# Redesigning a Three-Helix Minibinder Against a Bacterial UPF0235 Protein

Target, the bacterial UPF0235 protein A2Z13_02755 (possibly one domain of it): MTGTSAAFSVRVLPRSAREEVAGIAGDAVRIRLKAPAVENRANEALVRFLSRALGVPCGQVELLAGQRTRHKVVRIHGMSREEIFRRLGLEQPPDQAASLR

Starting binder, a minibinder of 72 residues: SEPFDEEFDRQLKRVFEELFREAEESGSLQEFREAKGIMREIARAFELSDEVKEIYRRFLKRFREVEEEAAR

Structure prediction before any mutation:
Amino acid sequence: MTGTSAAFSVRVLPRSAREEVAGIAGDAVRIRLKAPAVENRANEALVRFLSRALGVPCGQVELLAGQRTRHKVVRIHGMSREEIFRRLGLEQPPDQAASLR
Amino acid sequence: SEPFDEEFDRQLKRVFEELFREAEESGSLQEFREAKGIMREIARAFELSDEVKEIYRRFLKRFREVEEEAAR
Repeated sequence: MTGTSAAFSVRVLPRSAREEVAGIAGDAVRIRLKAPAVENRANEALVRFLSRALGVPCGQVELLAGQRTRHKVVRIHGMSREEIFRRLGLEQPPDQAASLR
Repeated sequence: SEPFDEEFDRQLKRVFEELFREAEESGSLQEFREAKGIMREIARAFELSDEVKEIYRRFLKRFREVEEEAAR
């Protein structure tokens, strides 16, 4: 189905005390996870975190690439990029500010 | 296979541009290598527009240049 979906970069900060969105650097969303750097644990934790933060079933969260690294690319099915960023607390990406500041 | 989606392709373009920019800013061969792996995984999974393919091509050229500079 070609319905609404969006893909974006994530930088995982593993072994954190809290699981939370830690901001954005350029277009990459930084996300703190408690999981260690072990590939499956971090990937599973990311999927669960985004599922909860966005209010979508885990099956709508797809890891497109970066399974073995902290740099990952994620696709969310059934939600626009604008809505995703709004729910993550990233309503106004700093792309204009970054170019001037 | 998934039908071509202009909006999704535009999002992949943004992703490739970000990966390229981060690798370039780092100057690190490891960051280039990681970005290449991600781009390759995505290129294998999806049909990419000519625009996204061109970004990937430029990235690979730049990575090779950085490798050569590090070898000197």

## The site and the starting interface

The site lies mostly on the target's strands. Ala6, Ala7, Phe8, Leu64, Ala65 and Val73 give it an apolar character, while Arg11, Arg75, Arg81, His71 and Asp27 add polar and charged groups.

The binder met this surface with its first two helices. On helix 1, Phe8 packed on Ala7, Leu64 and Arg75, Gln11 on Ala6, and Val15 on Phe8 and Val73 of the target. Arg14 and Glu18 lay near Asp27. On helix 2, Glu31 paired with the target's Arg11, and Ile38, Glu41 and Ile42 covered Ala65.

Every structure here is a computer model, and every effect on binding is a calculated estimate, not a laboratory measurement. The starting binder was the first baseline. Each design changed two residues of the current baseline and replaced it only if it ranked higher.

## The middle of helix 1 and the Arg11 contact

The first design carried V15H on helix 1 and E31D on helix 2. It ranked far lower than the baseline, which was kept. Val15 had packed on Phe8 and Val73 of the target; His15 packed on Leu64 instead. Glu31 had formed a salt bridge with the target's Arg11, and Asp31 made no steady contact. The shorter aspartate may reach Arg11 less well, but the whole binder also shifted its pose, so the two effects cannot be separated.

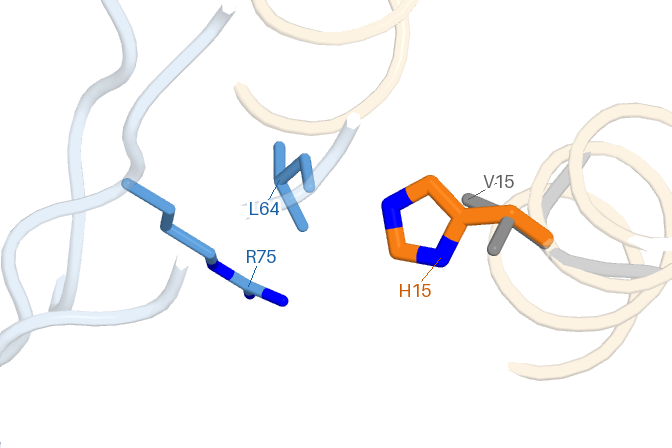
V15H, with the old side chain in gray, the new one in orange and the target's Leu64 and Arg75 in blue; the old binder is laid onto the new pose. The close-ups each come from a single predicted structure, whose polar contacts are dashed; a bond that most other predictions lack is treated as absent in the text.

The next design combined E2Y, in the N-terminal loop, with L12R on helix 1. Predicted binding was sharply reduced, and the baseline stood. Glu2 had made no steady contact, while Leu12 had only brushed the target's Ala7 and Leu64. Neither new side chain could be placed with confidence. A likely reason is that a charged arginine suits this apolar neighborhood poorly.

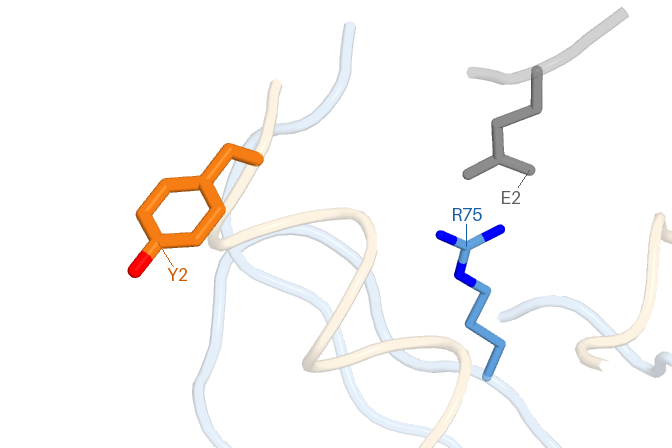
E2Y near the target's Arg75, with the variant laid onto the earlier design's pose.

## Helix 1 beside Asp27

V15I and E18V were then introduced together. Predicted binding was essentially unchanged, so neither mutation was carried forward. Ile15 kept the contacts with Phe8 and Val73 and added Ala7. Glu18 had hydrogen-bonded to the backbone of Asp27 despite the like charge of that residue's side chain; Val18 gave up the bond and packed on Asp27 and Ala28. Gains and losses may simply have offset each other.

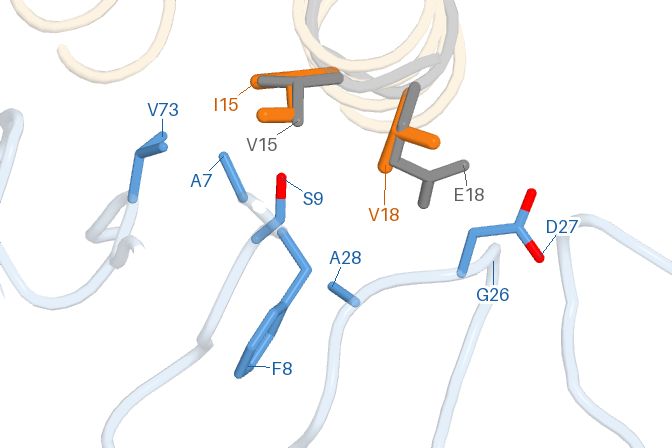
E18V and V15I among target residues including Ala7, Phe8, Asp27, Ala28 and Val73.

The following design kept valine 15 and paired E18V with L19I. It outperformed the baseline in silico and became the new baseline. Val18 again exchanged the hydrogen bond for packing on Asp27 and Ala28. Leu19 had made no steady contact, whereas Ile19 lightly touched Ser9 and Val73. Elsewhere, the binder's Arg14 gained a salt bridge with Asp95. Relief of the like charges near Asp27 may have contributed, but E18V had brought no gain alongside V15I, so the credit stays with the pair.

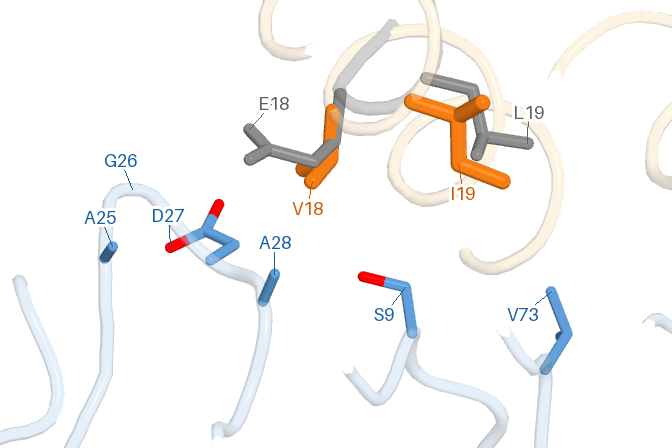
E18V and L19I near target residues including Ser9, Asp27, Ala28 and Val73.

Next came Q11E and V18S, both on helix 1. The predicted effect was positive, and both mutations entered the baseline. Gln11 had packed on Ala6 and hydrogen-bonded to the backbone of Ser5 and Ala7. Glu11 kept Ala6 and the bond to Ala7, lost the one to Ser5, and formed a salt bridge with the target's Arg81. Ser18 still packed on Asp27 but no longer on Ala28. Val15 gained packing on Ala7, while Arg14 lost its salt bridge with Asp95 and Glu22 its hydrogen bond to His71. The new pairing of opposite charges at Arg81 plausibly helped, though V18S was not tested apart from it.

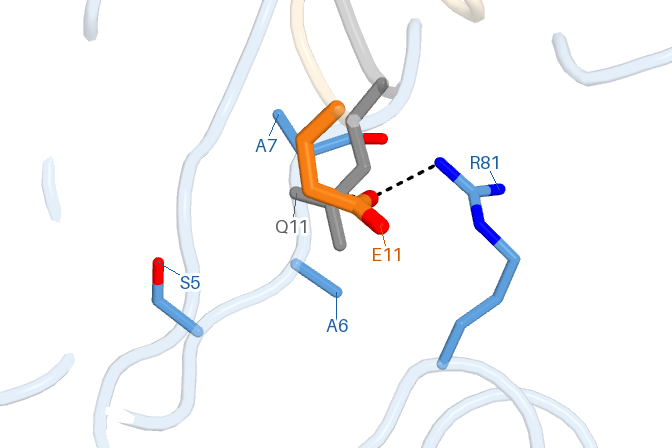
Q11E beside the target's Ser5, Ala6, Ala7 and Arg81.

## Phe8, Arg14 and the Arg11 partner

F8L and R14D were tried together on helix 1. This design ranked far lower, leaving the baseline in place. Phe8 had packed on Leu64 and Arg75, and Arg14 on Arg81 despite their like charges. The model placed neither replacement confidently. Charge alone would have favored an aspartate near Arg81, so the contacts do not explain the size of the drop.

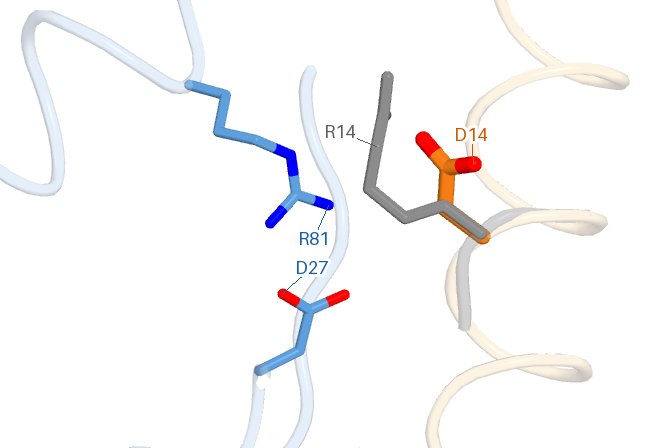
R14D near the target's Asp27 and Arg81, with the variant laid onto the earlier design's pose.

Position 8 changed again in a design with F8Q and E31L. It underperformed the baseline in silico and was set aside. Gln8 replaced packing on Leu64 and Arg75 with a hydrogen bond to the backbone of Gly66. Leu31 made no steady contact where Glu31 had held Arg11, as expected of a side chain without charge. The binder also adopted a different pose, which blurs the comparison.

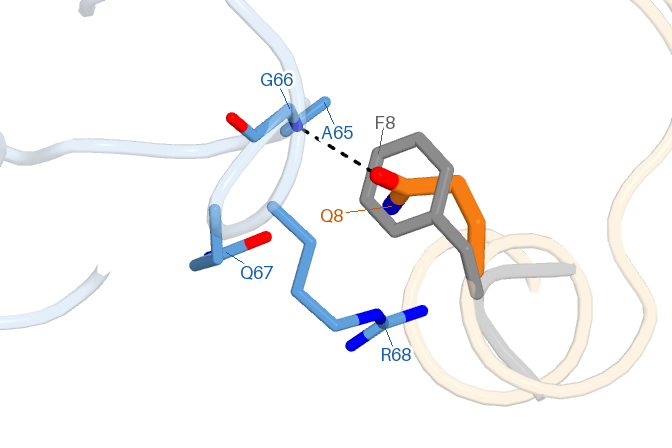
F8Q near the target's Ala65, Gly66, Gln67 and Arg68, with the old binder laid onto the new pose.

## From Asp27 across to helix 2

S18D on helix 1 was combined with I38V on helix 2. Predicted affinity was much lower, and the baseline did not change. Asp18 still packed on the target's Asp27, but now with two negative charges close together, a probable source of repulsion. Ile38 had packed on Ala65 and His71; the smaller Val38 made only light contacts with those residues and with Gly66, Thr69 and Val73.

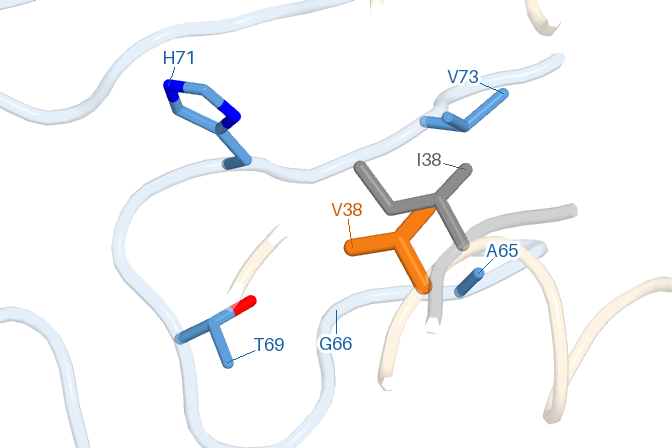
I38V among the target's Ala65, Gly66, Thr69, His71 and Val73.

R14E and E41A followed as a pair. The design ranked far below the baseline, so Arg14 and Glu41 were retained. Arg14 had packed on Arg81, while Glu41 had packed on Ala65 and hydrogen-bonded to the backbone of Gly66. Neither new side chain had a dependable position in the model. Alanine cannot make that side-chain hydrogen bond, which may account for part of the loss.

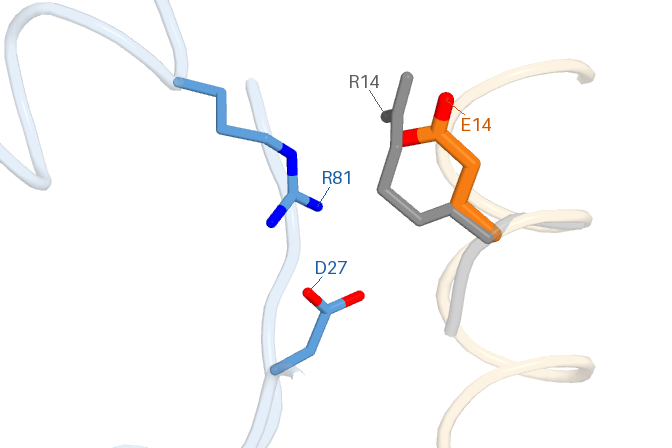
R14E near the target's Asp27 and Arg81, with the variant laid onto the earlier design's pose.

On helix 2, E31D was then joined by E34R. The predicted effect was strongly negative, and the baseline was unaltered. Both glutamates had formed salt bridges with the target's Arg11; neither Asp31 nor Arg34 made a steady contact. Arg34 would carry the same charge as Arg11, a plausible handicap, although the pose had changed as well.

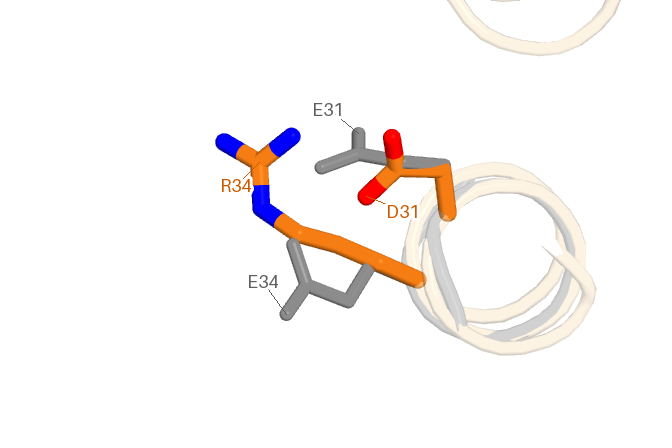
E34R and E31D, with the old binder laid onto the new pose and no target residue close enough to be drawn.

## Around Ala7 and Arg81

F8L returned, this time with E11A. Predicted binding was reduced, and the baseline carried on. Leu8 kept its packing on Arg75 but lost Leu64. Ala11 packed on Ala7 but lost the contact with Ala6, the hydrogen bond to the backbone of Ala7 and the salt bridge with Arg81. Val15 also lost Ala7. The missing charge at position 11 probably mattered, but the design does not separate it from the change at position 8.

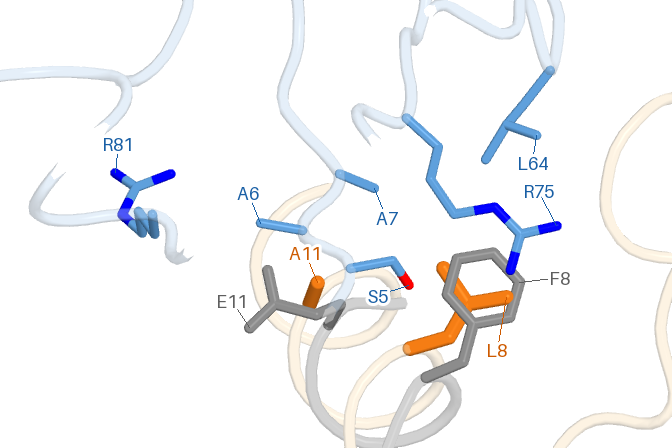
F8L and E11A near target residues including Ala6, Ala7, Leu64, Arg75 and Arg81.

Another design placed E7I and E11P in the same helix. It ranked far lower and was not adopted. Glu7 had only grazed Gly3 and Thr4, and Ile7 made no steady contact. Pro11 lost every contact Glu11 had made, and the binder's pose shifted. Proline fits poorly inside a helix, which offers a likely explanation.

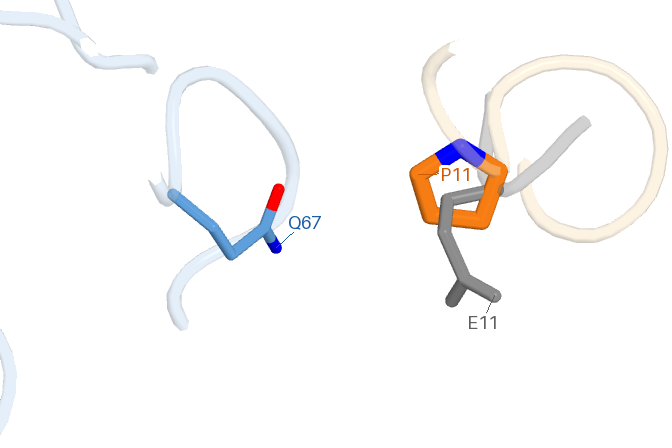
E11P near the target's Gln67, with the old binder laid onto the new pose.

## The Ala28 and His71 edge

S18I and I38T were paired across helices 1 and 2. In silico, the design fell far short of the baseline, which remained in use. Ser18 had packed on Asp27, and Ile38 on Ala65 and His71. Neither replacement was placed confidently, so the new contacts are unknown. Threonine is smaller and more polar than isoleucine, perhaps a poorer match for Ala65.

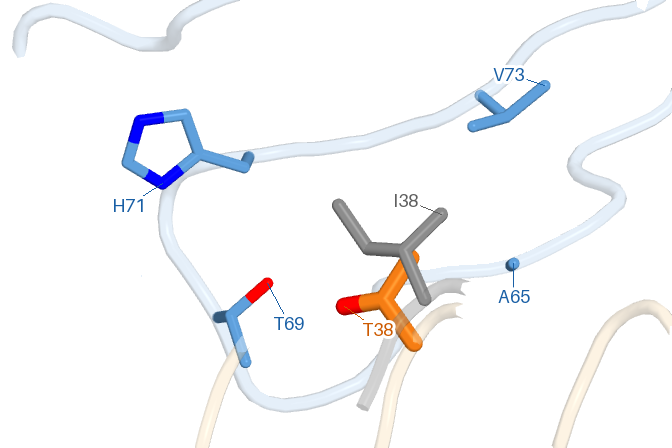
I38T near the target's Ala65, Thr69, His71 and Val73.

E7R and E22I came next, both on helix 1. This design ranked higher, and its two mutations joined the baseline. Arg7 made no steady contact. Glu22 had lightly touched Arg11, Ala25, Gly26, Asp27 and Ala28, whereas Ile22 packed firmly on Ala28 and His71. Phe8 also gained packing on Ala7. Ile22's apolar side chain probably suits Ala28 better, but E7R was never tested without it.

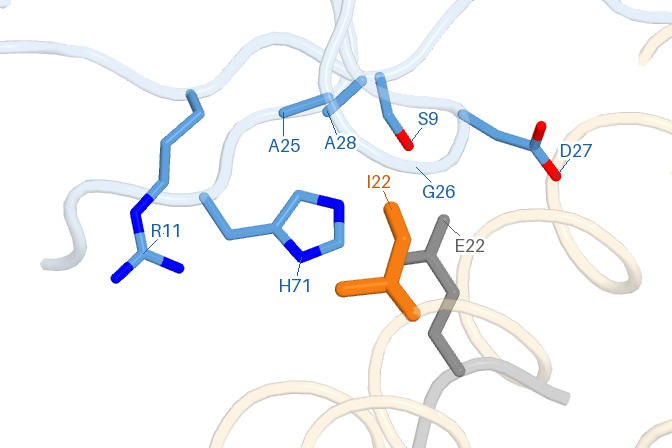
E22I among target residues including Arg11, Asp27, Ala28 and His71.

I38T was then tried on this new baseline with F59I, on helix 3. Predicted affinity was lower, and Ile38 and Phe59 were kept. Thr38 packed on Ala65, Gly66 and His71 and hydrogen-bonded to Thr69 and the backbone of His71. Position 59 made no steady contact before or after. Elsewhere, Arg7 gained a hydrogen bond to the backbone of Ser5, Ser18 one to Ser9, and Glu11 packing on Ala7. Lost were Val15's packing on Ala7 and two salt bridges, Glu11 with Arg81 and Arg21 with Asp27. Losing those charge pairs may have outweighed the new hydrogen bonds.

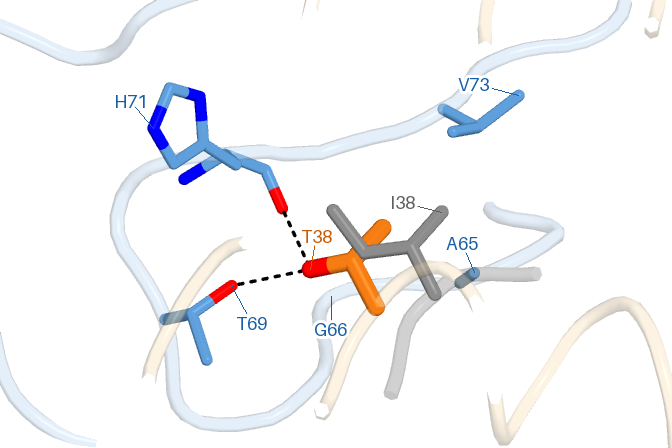
I38T near the target's Ala65, Gly66, Thr69, His71 and Val73.

## The N-terminal loop and the helix 1 to helix 2 connection

F4Y in the N-terminal loop was combined with G37E on helix 2. The design ranked level with the baseline, and neither mutation was carried forward. Position 4 made no steady contact with either residue. Glu37 gained a salt bridge with the target's Arg68, and Ile19 gained packing on Val73. The contacts do not show why these additions brought no predicted benefit.

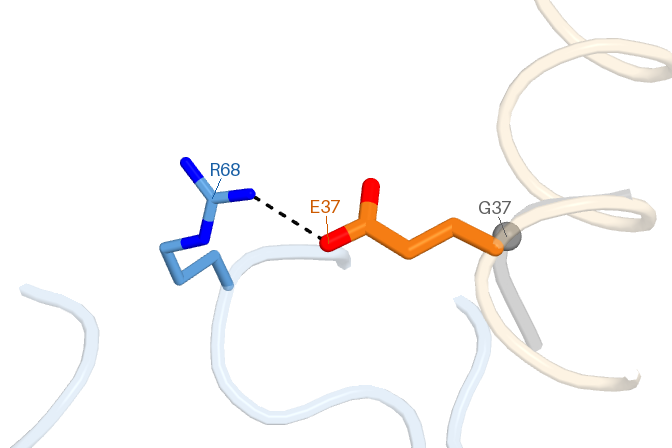
G37E beside the target's Arg68.

A23S, late in helix 1, was paired with S28E in the following loop. Predicted binding did not move appreciably, and the baseline was left as it was. Neither position touched the target steadily before or after, which fits the flat result.

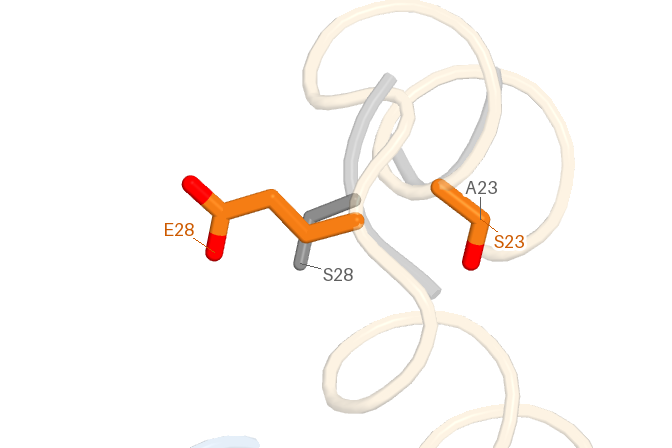
A23S and S28E, with no target residue close enough to be drawn.

## The final design

The best design overall was the one completed by E7R and E22I. Relative to the starting binder it carried E7R, Q11E, E18S, L19I and E22I, and it ranked far higher in silico, with a confidently modelled interface.

Final binder: SEPFDERFDRELKRVFESIFRIAEESGSLQEFREAKGIMREIARAFELSDEVKEIYRRFLKRFREVEEEAAR

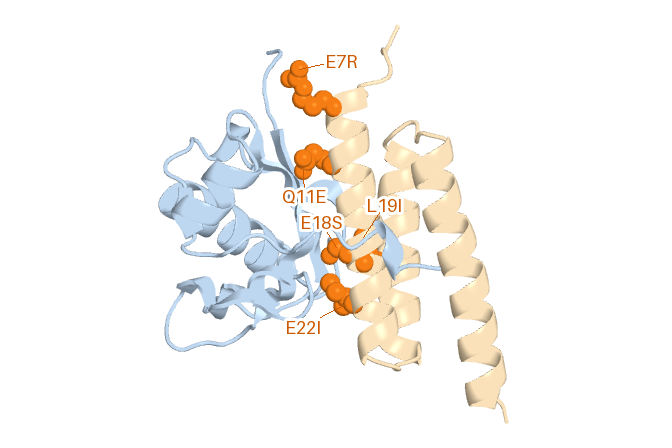
The whole final complex, with the target in pale blue, the binder in pale orange and the side chains that differ from the start as orange spheres.

## What this target wants from a binder

The predictions favor an apolar stripe along helix 1. Phe8 covers Ala7 and Arg75, Val15 meets Ala7 and Val73, and Ile22 packs on Ala28 and His71. Leucine or glutamine at position 8 appeared only in lower-ranked designs, always with a second mutation. At position 15, isoleucine was tolerated in a pair, while histidine appeared in a much weaker one.

Charge should match its partner. Glutamate at position 11 suits Arg81 and the backbone of Ala7; alanine and proline there both accompanied losses. Glutamate at position 31 suits Arg11, and neither aspartate nor leucine kept that contact. Beside Asp27, small Ser18 served the best design, while aspartate and isoleucine fell in much weaker pairs. Arg14 is worth keeping, since both acidic replacements accompanied large drops, though the contacts do not say why.

On helix 2, Ile38 belongs against Ala65 and His71: valine and threonine never came out ahead. Glu41 is best left to hold the backbone of Gly66. Ile42 on Ala65 and Val73, and Phe46 on Leu64, look useful from their contacts alone, as neither was varied.

The things to avoid are a charge facing Ala7 and Leu64, an added acid beside Asp27, and proline within helix 1. Because mutations were always made in pairs, these remain predicted preferences rather than isolated effects.